Shaping a nanobody against ribosomal protein uS7

The target is uS7, a protein of the small subunit of the bacterial ribosome. The site combines its C-terminal tail, the helix leading into that tail, and neighbouring strands.

Target sequence: MPRKGHVRKRDSLLDTRFGNLAVTKFINKVMLDGKKSTAEKIVYEALDKAAEKLGVEPIEVFNKAMENVKPLVEVRSRRVGGATYQVPVEVAPARAQALAIRWIISYSRGKKGMPMNERLSREFIDAYKGEGSSIKKREDTHKMAEANRAFAHYRW

Starting nanobody: DVQLVESGGGSVQAGGSLRLSCAASGRISDNFKLAWFRQAPGKEREFVVAIMLALGLKSYADSVKGRFTISVDNAKDTVYLQMNSLKPEDTAVYYCAAKENNYYGDDSPPYWGLGTQVTVSS

Computed backbone of the complex, before any changes:
Amino acid sequence: MPRKGHVRKRDSLLDTRFGNLAVTKFINKVMLDGKKSTAEKIVYEALDKAAEKLGVEPIEVFNKAMENVKPLVEVRSRRVGGATYQVPVEVAPARAQALAIRWIISYSRGKKGMPMNERLSREFIDAYKGEGSSIKKREDTHKMAEANRAFAHYRW
Amino acid sequence: DVQLVESGGGSVQAGGSLRLSCAASGRISDNFKLAWFRQAPGKEREFVVAIMLALGLKSYADSVKGRFTISVDNAKDTVYLQMNSLKPEDTAVYYCAAKENNYYGDDSPPYWGLGTQVTVSS
């Protein structure tokens, strides 16, 4: 069950290794069947593997990969005068983070023939370098917004 | 609170050029949507151009497309409108507009400058 309380204690939800809210949200999105300790192990192993290959700290891998994948703009449907248009909008910081987490996890899960910690490690390495499927998704998202730039003023 | 000050208006012959500037107080480069509007005598204020700063996406009214160019100098918090091939029908008061990026909200009013007069004579 999602935790619902009358008192806001969000800081107690931080991951045990880095104390980082974004890493915590990432672990929660990897988690299956409520197995948080399993998801933590997978994510920490993936970051450690990526960090070793890149020659940097594990948290630096995570932070840079996340920033590289976050989209700046996307399109949203808007009805104007009986027609529907794809209108470019800036992506709010919380949504940009959620999209980056979603894309890294989903593209990692699409890899075959290896355990999840290796799938995530490869996606993290690619994203850190500005490459890979998650970066491609960001680029395609931006291209869609650019293709519809004529409609950007519909949000005025 | 944001204040907008336009400059660069004036009189020019048809076919001429003018460059409008809009200086903003405070930071407008990250969290604001920016636009130019104009109002001719006896007409409603009309959209001219907008820019979405995140990717520099620009949207022009059909009547000015190819003749007008919007740009932004982040270092000076200044918005420019380069107006080329001016026509008498471009005669209007030109307003700079800035609006907080509420991402998904629709109800925040824009901040408006006081306007600068552009007159294009035949």

Numbering runs sequentially along each chain, without an antibody scheme. All structures here are computed, and each effect comes from comparing predicted interfaces rather than from measurement. Each round makes one swap in the binder's parent sequence, meaning the best design so far.

Round 1 is Leu34Met, in CDR1, where the leucine only grazes the target's terminal Trp156. The variant comes out far behind in the prediction. It has no reliably modelled position on the target. So slight a contact cannot explain this, though the leucine may support the nanobody's own fold.

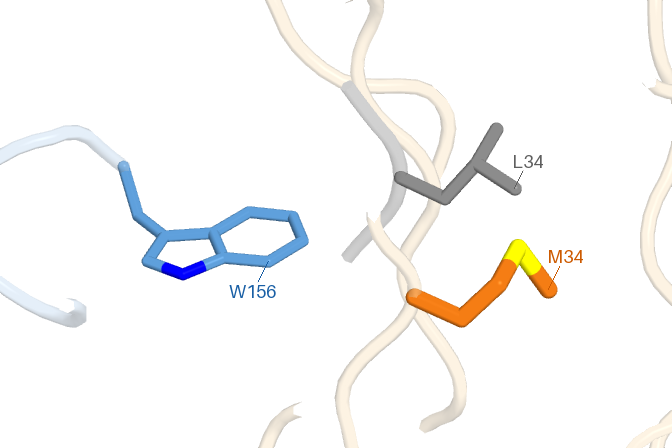
Leu34Met beside target Trp156, with the old side chain gray, the new one orange and the target blue. Here and below, any dashes link polar atoms that lie close in one sampled model; only those that persist from model to model count as bonds in the text.

Round 2 is Lys33Arg, also in CDR1. The lysine rests against target Trp156, close to the like charge of Arg155. Predicted affinity rises, and the swap joins the parent sequence. Although still near target Arg155 and Trp156, the arginine forms a salt bridge with Glu90 and hydrogen bonds to the backbone of Pro88 and Ala152. Its broad guanidinium group probably links partners that lysine's single amine cannot reach together.

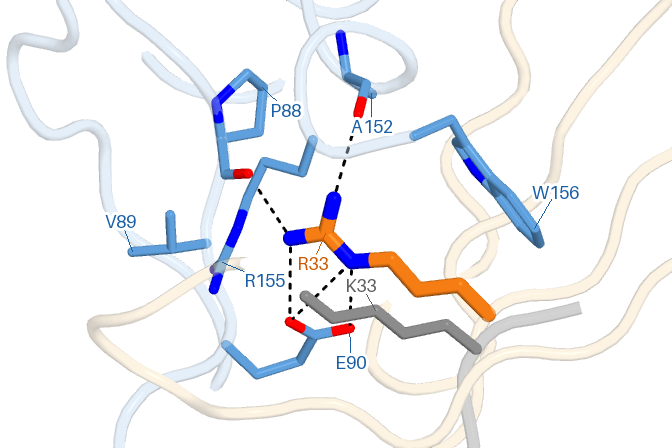
Lys33Arg with target Pro88, Glu90, Ala152, Arg155 and Trp156.

Round 3, Asp106Trp, changes a CDR3 residue with no lasting target contact. Predicted affinity falls sharply. No dependable complex emerges, so contacts offer no explanation, but the large indole ring may be hard to accommodate beside the target's tail.

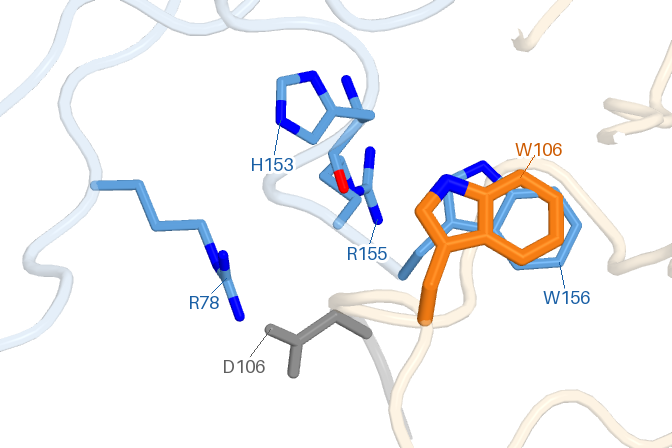
Asp106Trp laid onto the parent's pose, near target Arg78, His153, Arg155 and Trp156.

Round 4 moves to CDR2 with Leu57Arg. The leucine lies against target Pro88, Ala145 and Glu146. This design lands far behind its parent in the prediction, without a trustworthy binding arrangement. A long, charged side chain is plausibly a poor substitute for a compact one covering nonpolar proline and alanine.

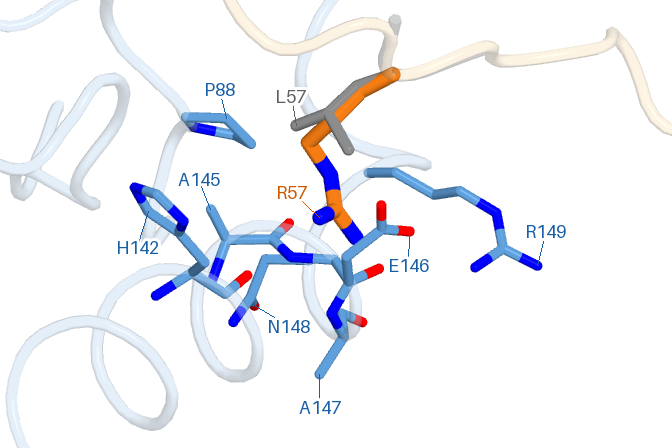
Leu57Arg laid onto the parent's pose, near target Pro88, Ala145, Glu146 and Arg149.

Round 5 is Tyr103Leu, in CDR3. The tyrosine lies along target Glu90, Val91 and Ala92, and its backbone hydrogen bonds to Arg155. Predicted affinity falls. Leucine touches target Pro93 instead, and neighbouring contacts rearrange, with binder Tyr104 leaving target Arg76. The flat ring seems to cover this stretch better than a branched aliphatic group does.

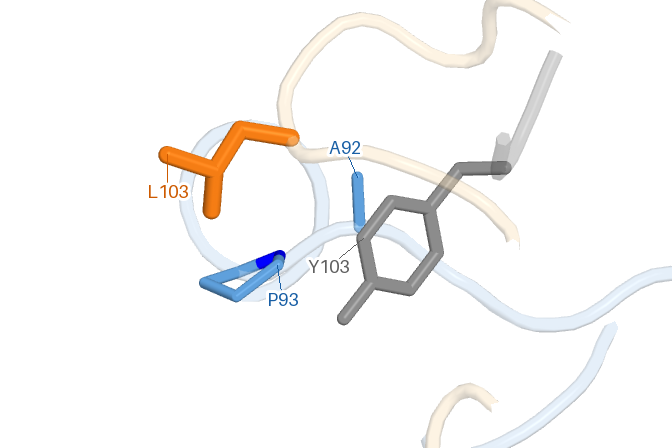
Tyr103Leu with target Ala92 and Pro93, the old binder laid onto the new pose.

Round 6, Tyr103Ile, replaces the same tyrosine along target Glu90 to Ala92. The variant comes out behind in the prediction. Isoleucine merely brushes target Ala92, and binder Ser59 loses its hydrogen bond to target His153. Together, the two swaps suggest that hydrophobicity alone cannot replace tyrosine's shape and reach.

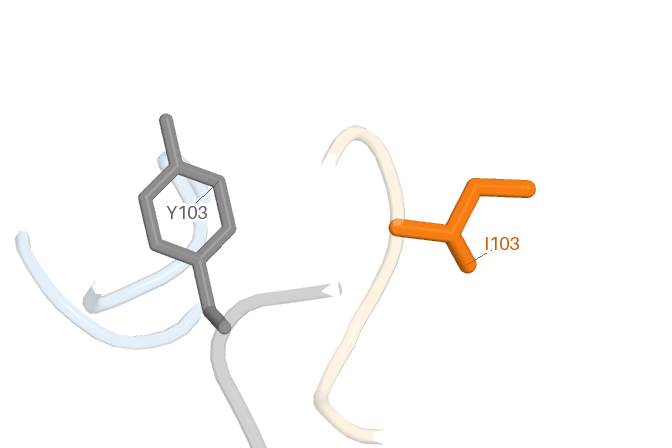
Tyr103Ile, with the old binder laid onto the new pose.

Round 7 is Ala50Val, in CDR2, where the alanine scarcely reaches target Trp156. The design comes out ahead in the prediction and becomes the parent sequence. Valine presses against target His153 and Trp156, while binder Lys99 shifts its hydrogen bond from the backbone of target Arg155 to that of Trp156. The added methyl groups probably fill spare room beside the tail.

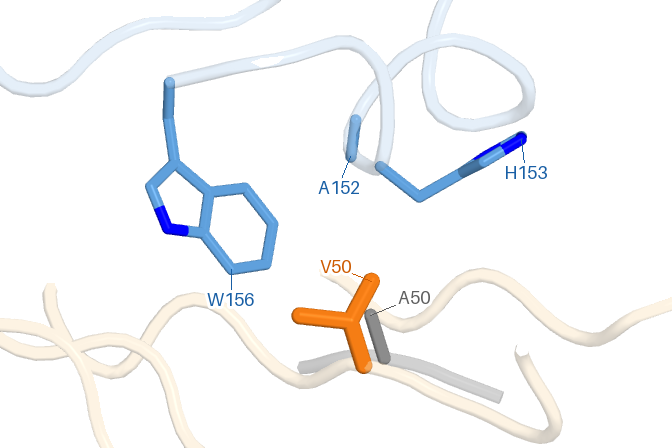
Ala50Val with target Ala152, His153 and Trp156.

Round 8 is Arg33Trp. The arginine pairs with target Glu90, hydrogen bonds to the backbone of Pro88 and Ala152, and touches Trp156. Predicted affinity drops steeply. Tryptophan contacts target Pro88, Ala152, Arg155 and Trp156, but the salt bridge and hydrogen bonds are gone. Taken with the lysine comparison, this suggests that the position needs arginine's particular polar geometry, which neither bulk nor charge alone supplies.

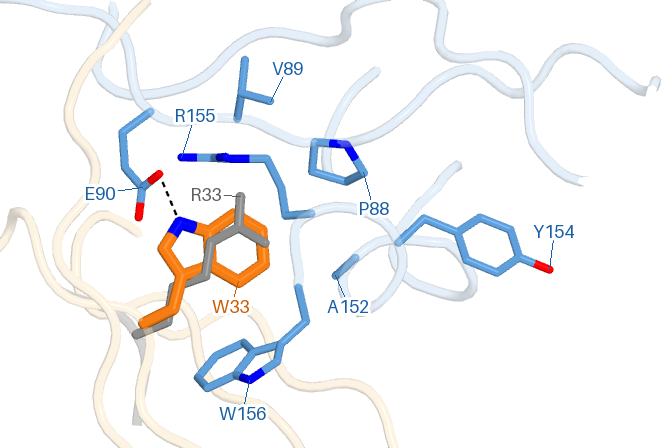
Arg33Trp with target Pro88, Glu90, Ala152, Arg155 and Trp156.

Round 9 is Asp106Ile. In the current parent, this aspartate makes only glancing contact with target Arg155. Predicted affinity is essentially unchanged, and the parent keeps aspartate. Isoleucine finds no steady partner. The negative charge appears dispensable at this stage, which points to size or shape as the earlier difficulty with tryptophan here.

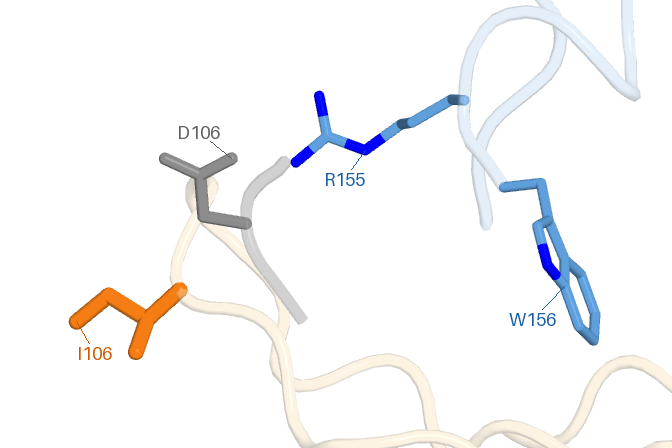
Asp106Ile with target Arg155 and Trp156.

Round 10, Ser59Lys, alters a CDR2 serine that hydrogen bonds to the backbone of target Ala150. The prediction puts the variant far behind and cannot place it with confidence. A short hydroxyl side chain suits a close approach to backbone, whereas lysine may crowd the tail and bring positive charge near target Arg149.

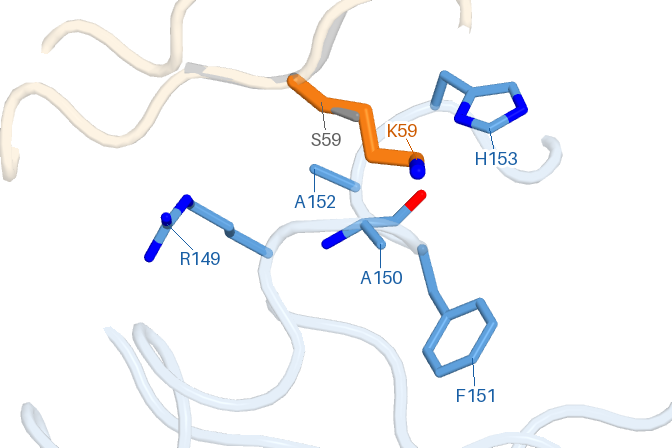
Ser59Lys laid onto the parent's pose, beside target Arg149 through His153.

Round 11 is Leu57Phe, at the leucine covering target Pro88, Ala145 and Glu146. Predicted affinity falls. The ring keeps those partners and adds target Val73 and Arg149, so the contacts do not explain the loss. It may fit less comfortably than leucine, since touching more residues need not mean matching their surface better.

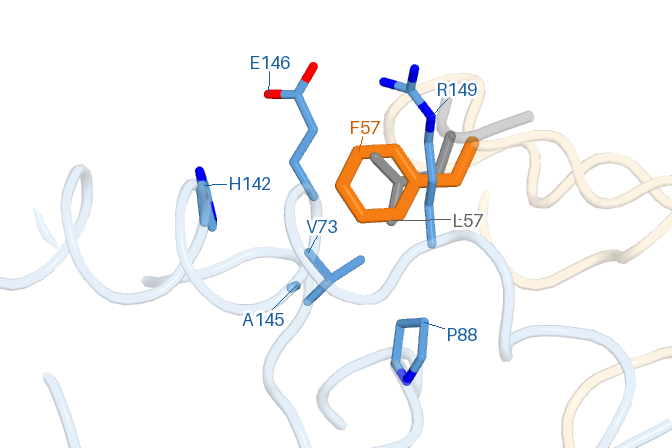
Leu57Phe with target Val73, Pro88, Ala145, Glu146 and Arg149.

Round 12, Leu57Lys, changes that same leucine between target Pro88 and the helix. There is a large fall in predicted affinity, and no convincing complex forms in the model. Both positive residues tried here fare worse than phenylalanine. Likely costs are partial burial of a charge and repulsion from target Arg149, despite the nearby Glu146.

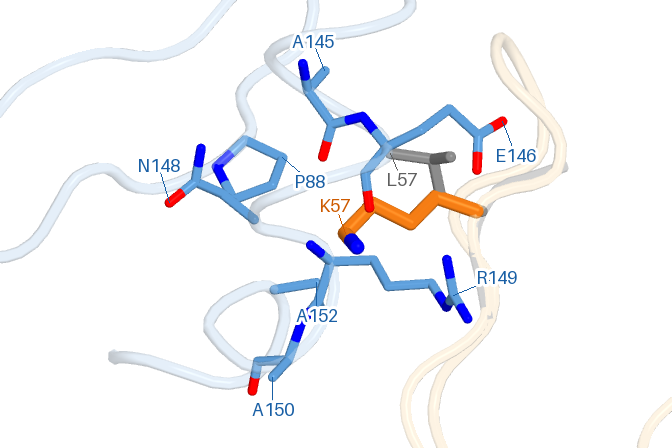
Leu57Lys laid onto the parent's pose, near target Pro88, Ala145, Glu146 and Arg149.

Round 13 is Ala97Ser, at the base of CDR3, where the alanine has no consistent target contact in the parent. Predicted affinity rises greatly, and the swap is carried forward. Serine touches target Trp156 and hydrogen bonds to it. Binder Trp112 now meets that residue too, and the backbone of binder Lys58 bonds to target Arg149, although some earlier contacts are lost, including Lys99's hydrogen bond to the tail. The hydroxyl probably gives the terminal tryptophan a polar partner at little cost in space, helping the tail settle.

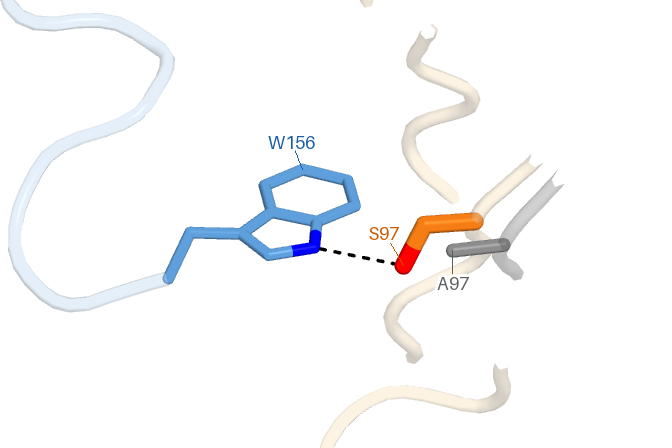
Ala97Ser with target Trp156.

Round 14 is Met52Arg, in CDR2. The methionine nestles among target Val73, Pro88, Val89, Glu90 and Ala152. The variant comes out far behind in the prediction. The binder shifts, and the new arginine bonds to the backbone of target His153 and forms a salt bridge with Glu90, while binder Arg33 loses its own bridge to that glutamate. The swap apparently sacrifices nonpolar packing to compete for a charge already paired.

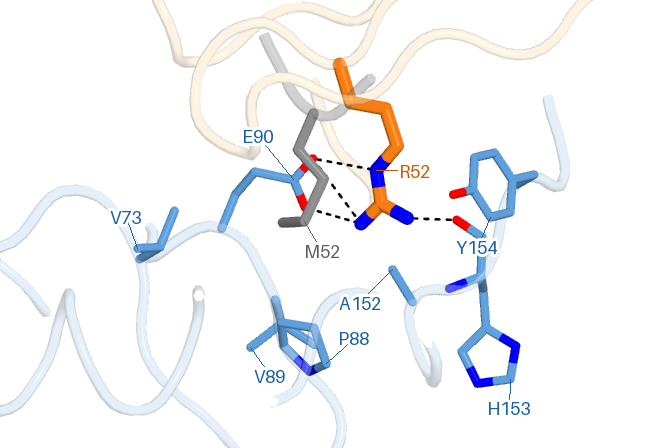
Met52Arg with target Val73, Pro88, Val89, Glu90, Ala152 and His153.

Round 15, Asp30Asn, removes a CDR1 charge that only skims target Glu90. The prediction leaves the two designs about level, so the parent stays. Asparagine is just as marginal a contact, and a salt bridge appearing between binder Asp107 and target Arg155 brings no clear net benefit. Position 30 seems too peripheral for this change to matter.

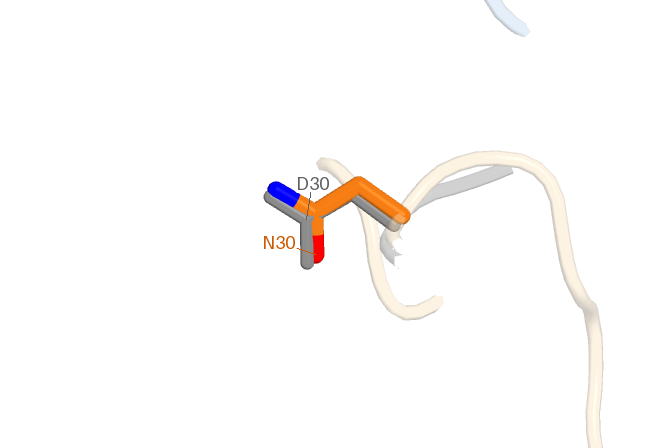
Asp30Asn in close-up.

Round 16 is Val50Phe. In this parent, the valine sits against target Ala152 and Trp156. Predicted affinity falls a long way. Phenylalanine retains the contact with Ala152 but loses Trp156, and binder Met52 parts from target Ala152. The ring is probably too large for the space and disturbs the seating of the tail.

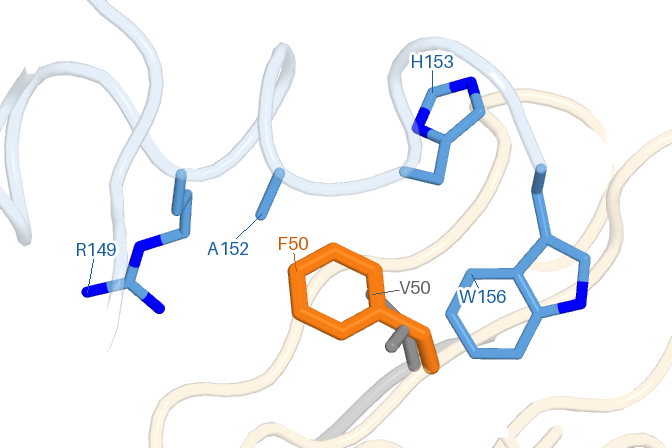
Val50Phe with target Arg149, Ala152, His153 and Trp156.

Round 17, Val50Ile, adds a single carbon to the same valine beside target Ala152 and Trp156. It comes out behind in the prediction. Isoleucine keeps both partners and also reaches target His153, so lost contacts are not the explanation. The series suggests a narrow size preference, with alanine too small and isoleucine already too large.

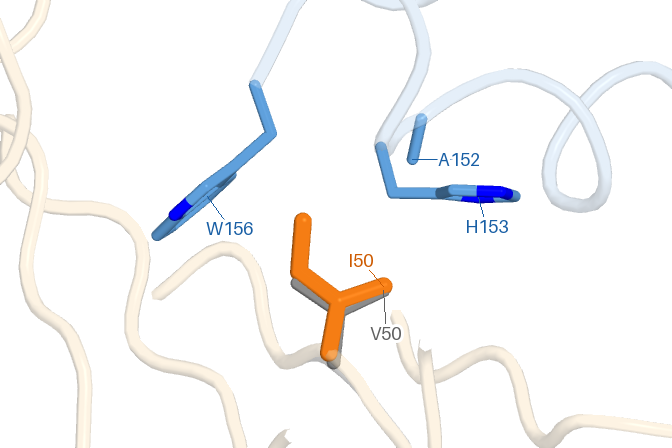
Val50Ile with target Ala152, His153 and Trp156.

The best design overall is Lys33Arg + Ala50Val + Ala97Ser. It comes out far ahead of the starting nanobody in the prediction, with a confidently modelled interface.

Final sequence: DVQLVESGGGSVQAGGSLRLSCAASGRISDNFRLAWFRQAPGKEREFVVVIMLALGLKSYADSVKGRFTISVDNAKDTVYLQMNSLKPEDTAVYYCSAKENNYYGDDSPPYWGLGTQVTVSS

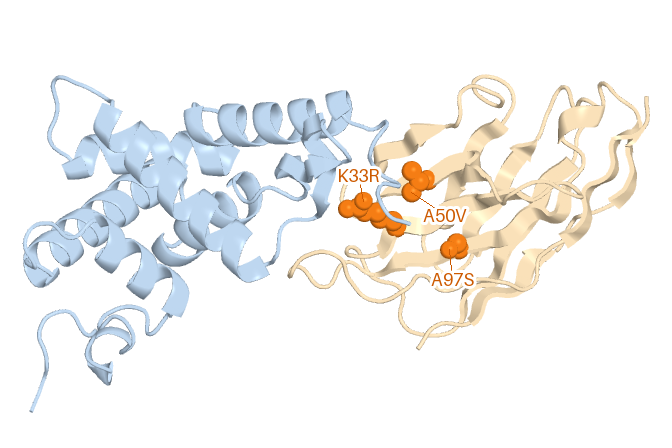
The whole final complex, with the target pale blue, the binder pale orange and the side chains of Lys33Arg + Ala50Val + Ala97Ser as orange spheres.

Against this target, the predictions favor a closely fitted pocket for the terminal Trp156. Binder Ala35, Phe37, Lys99, Pro110 and Trp112 line it, though their roles are not tested by swaps. The pocket does best with a small branched hydrophobe, valine, at position 50 and a small hydrogen-bonding side chain, serine, at 97. Arginine at 33 ties the target's tail to the neighbouring strand through backbone hydrogen bonds and a salt bridge with target Glu90.

Around that centre, the predictions favor flexible, nonpolar methionine at binder position 52 against the strands, leucine at 57 against the helix, a short polar serine at 59 beside the tail's backbone, and tyrosine's ring at 103. Leucine is best retained at 34, while 30 and 106 tolerate some change. They disfavor positive side chains at 52, 57 and 59, even with a target glutamate nearby, as well as tryptophan at 33 or 106, phenylalanine at 57, and side chains larger than valine at 50.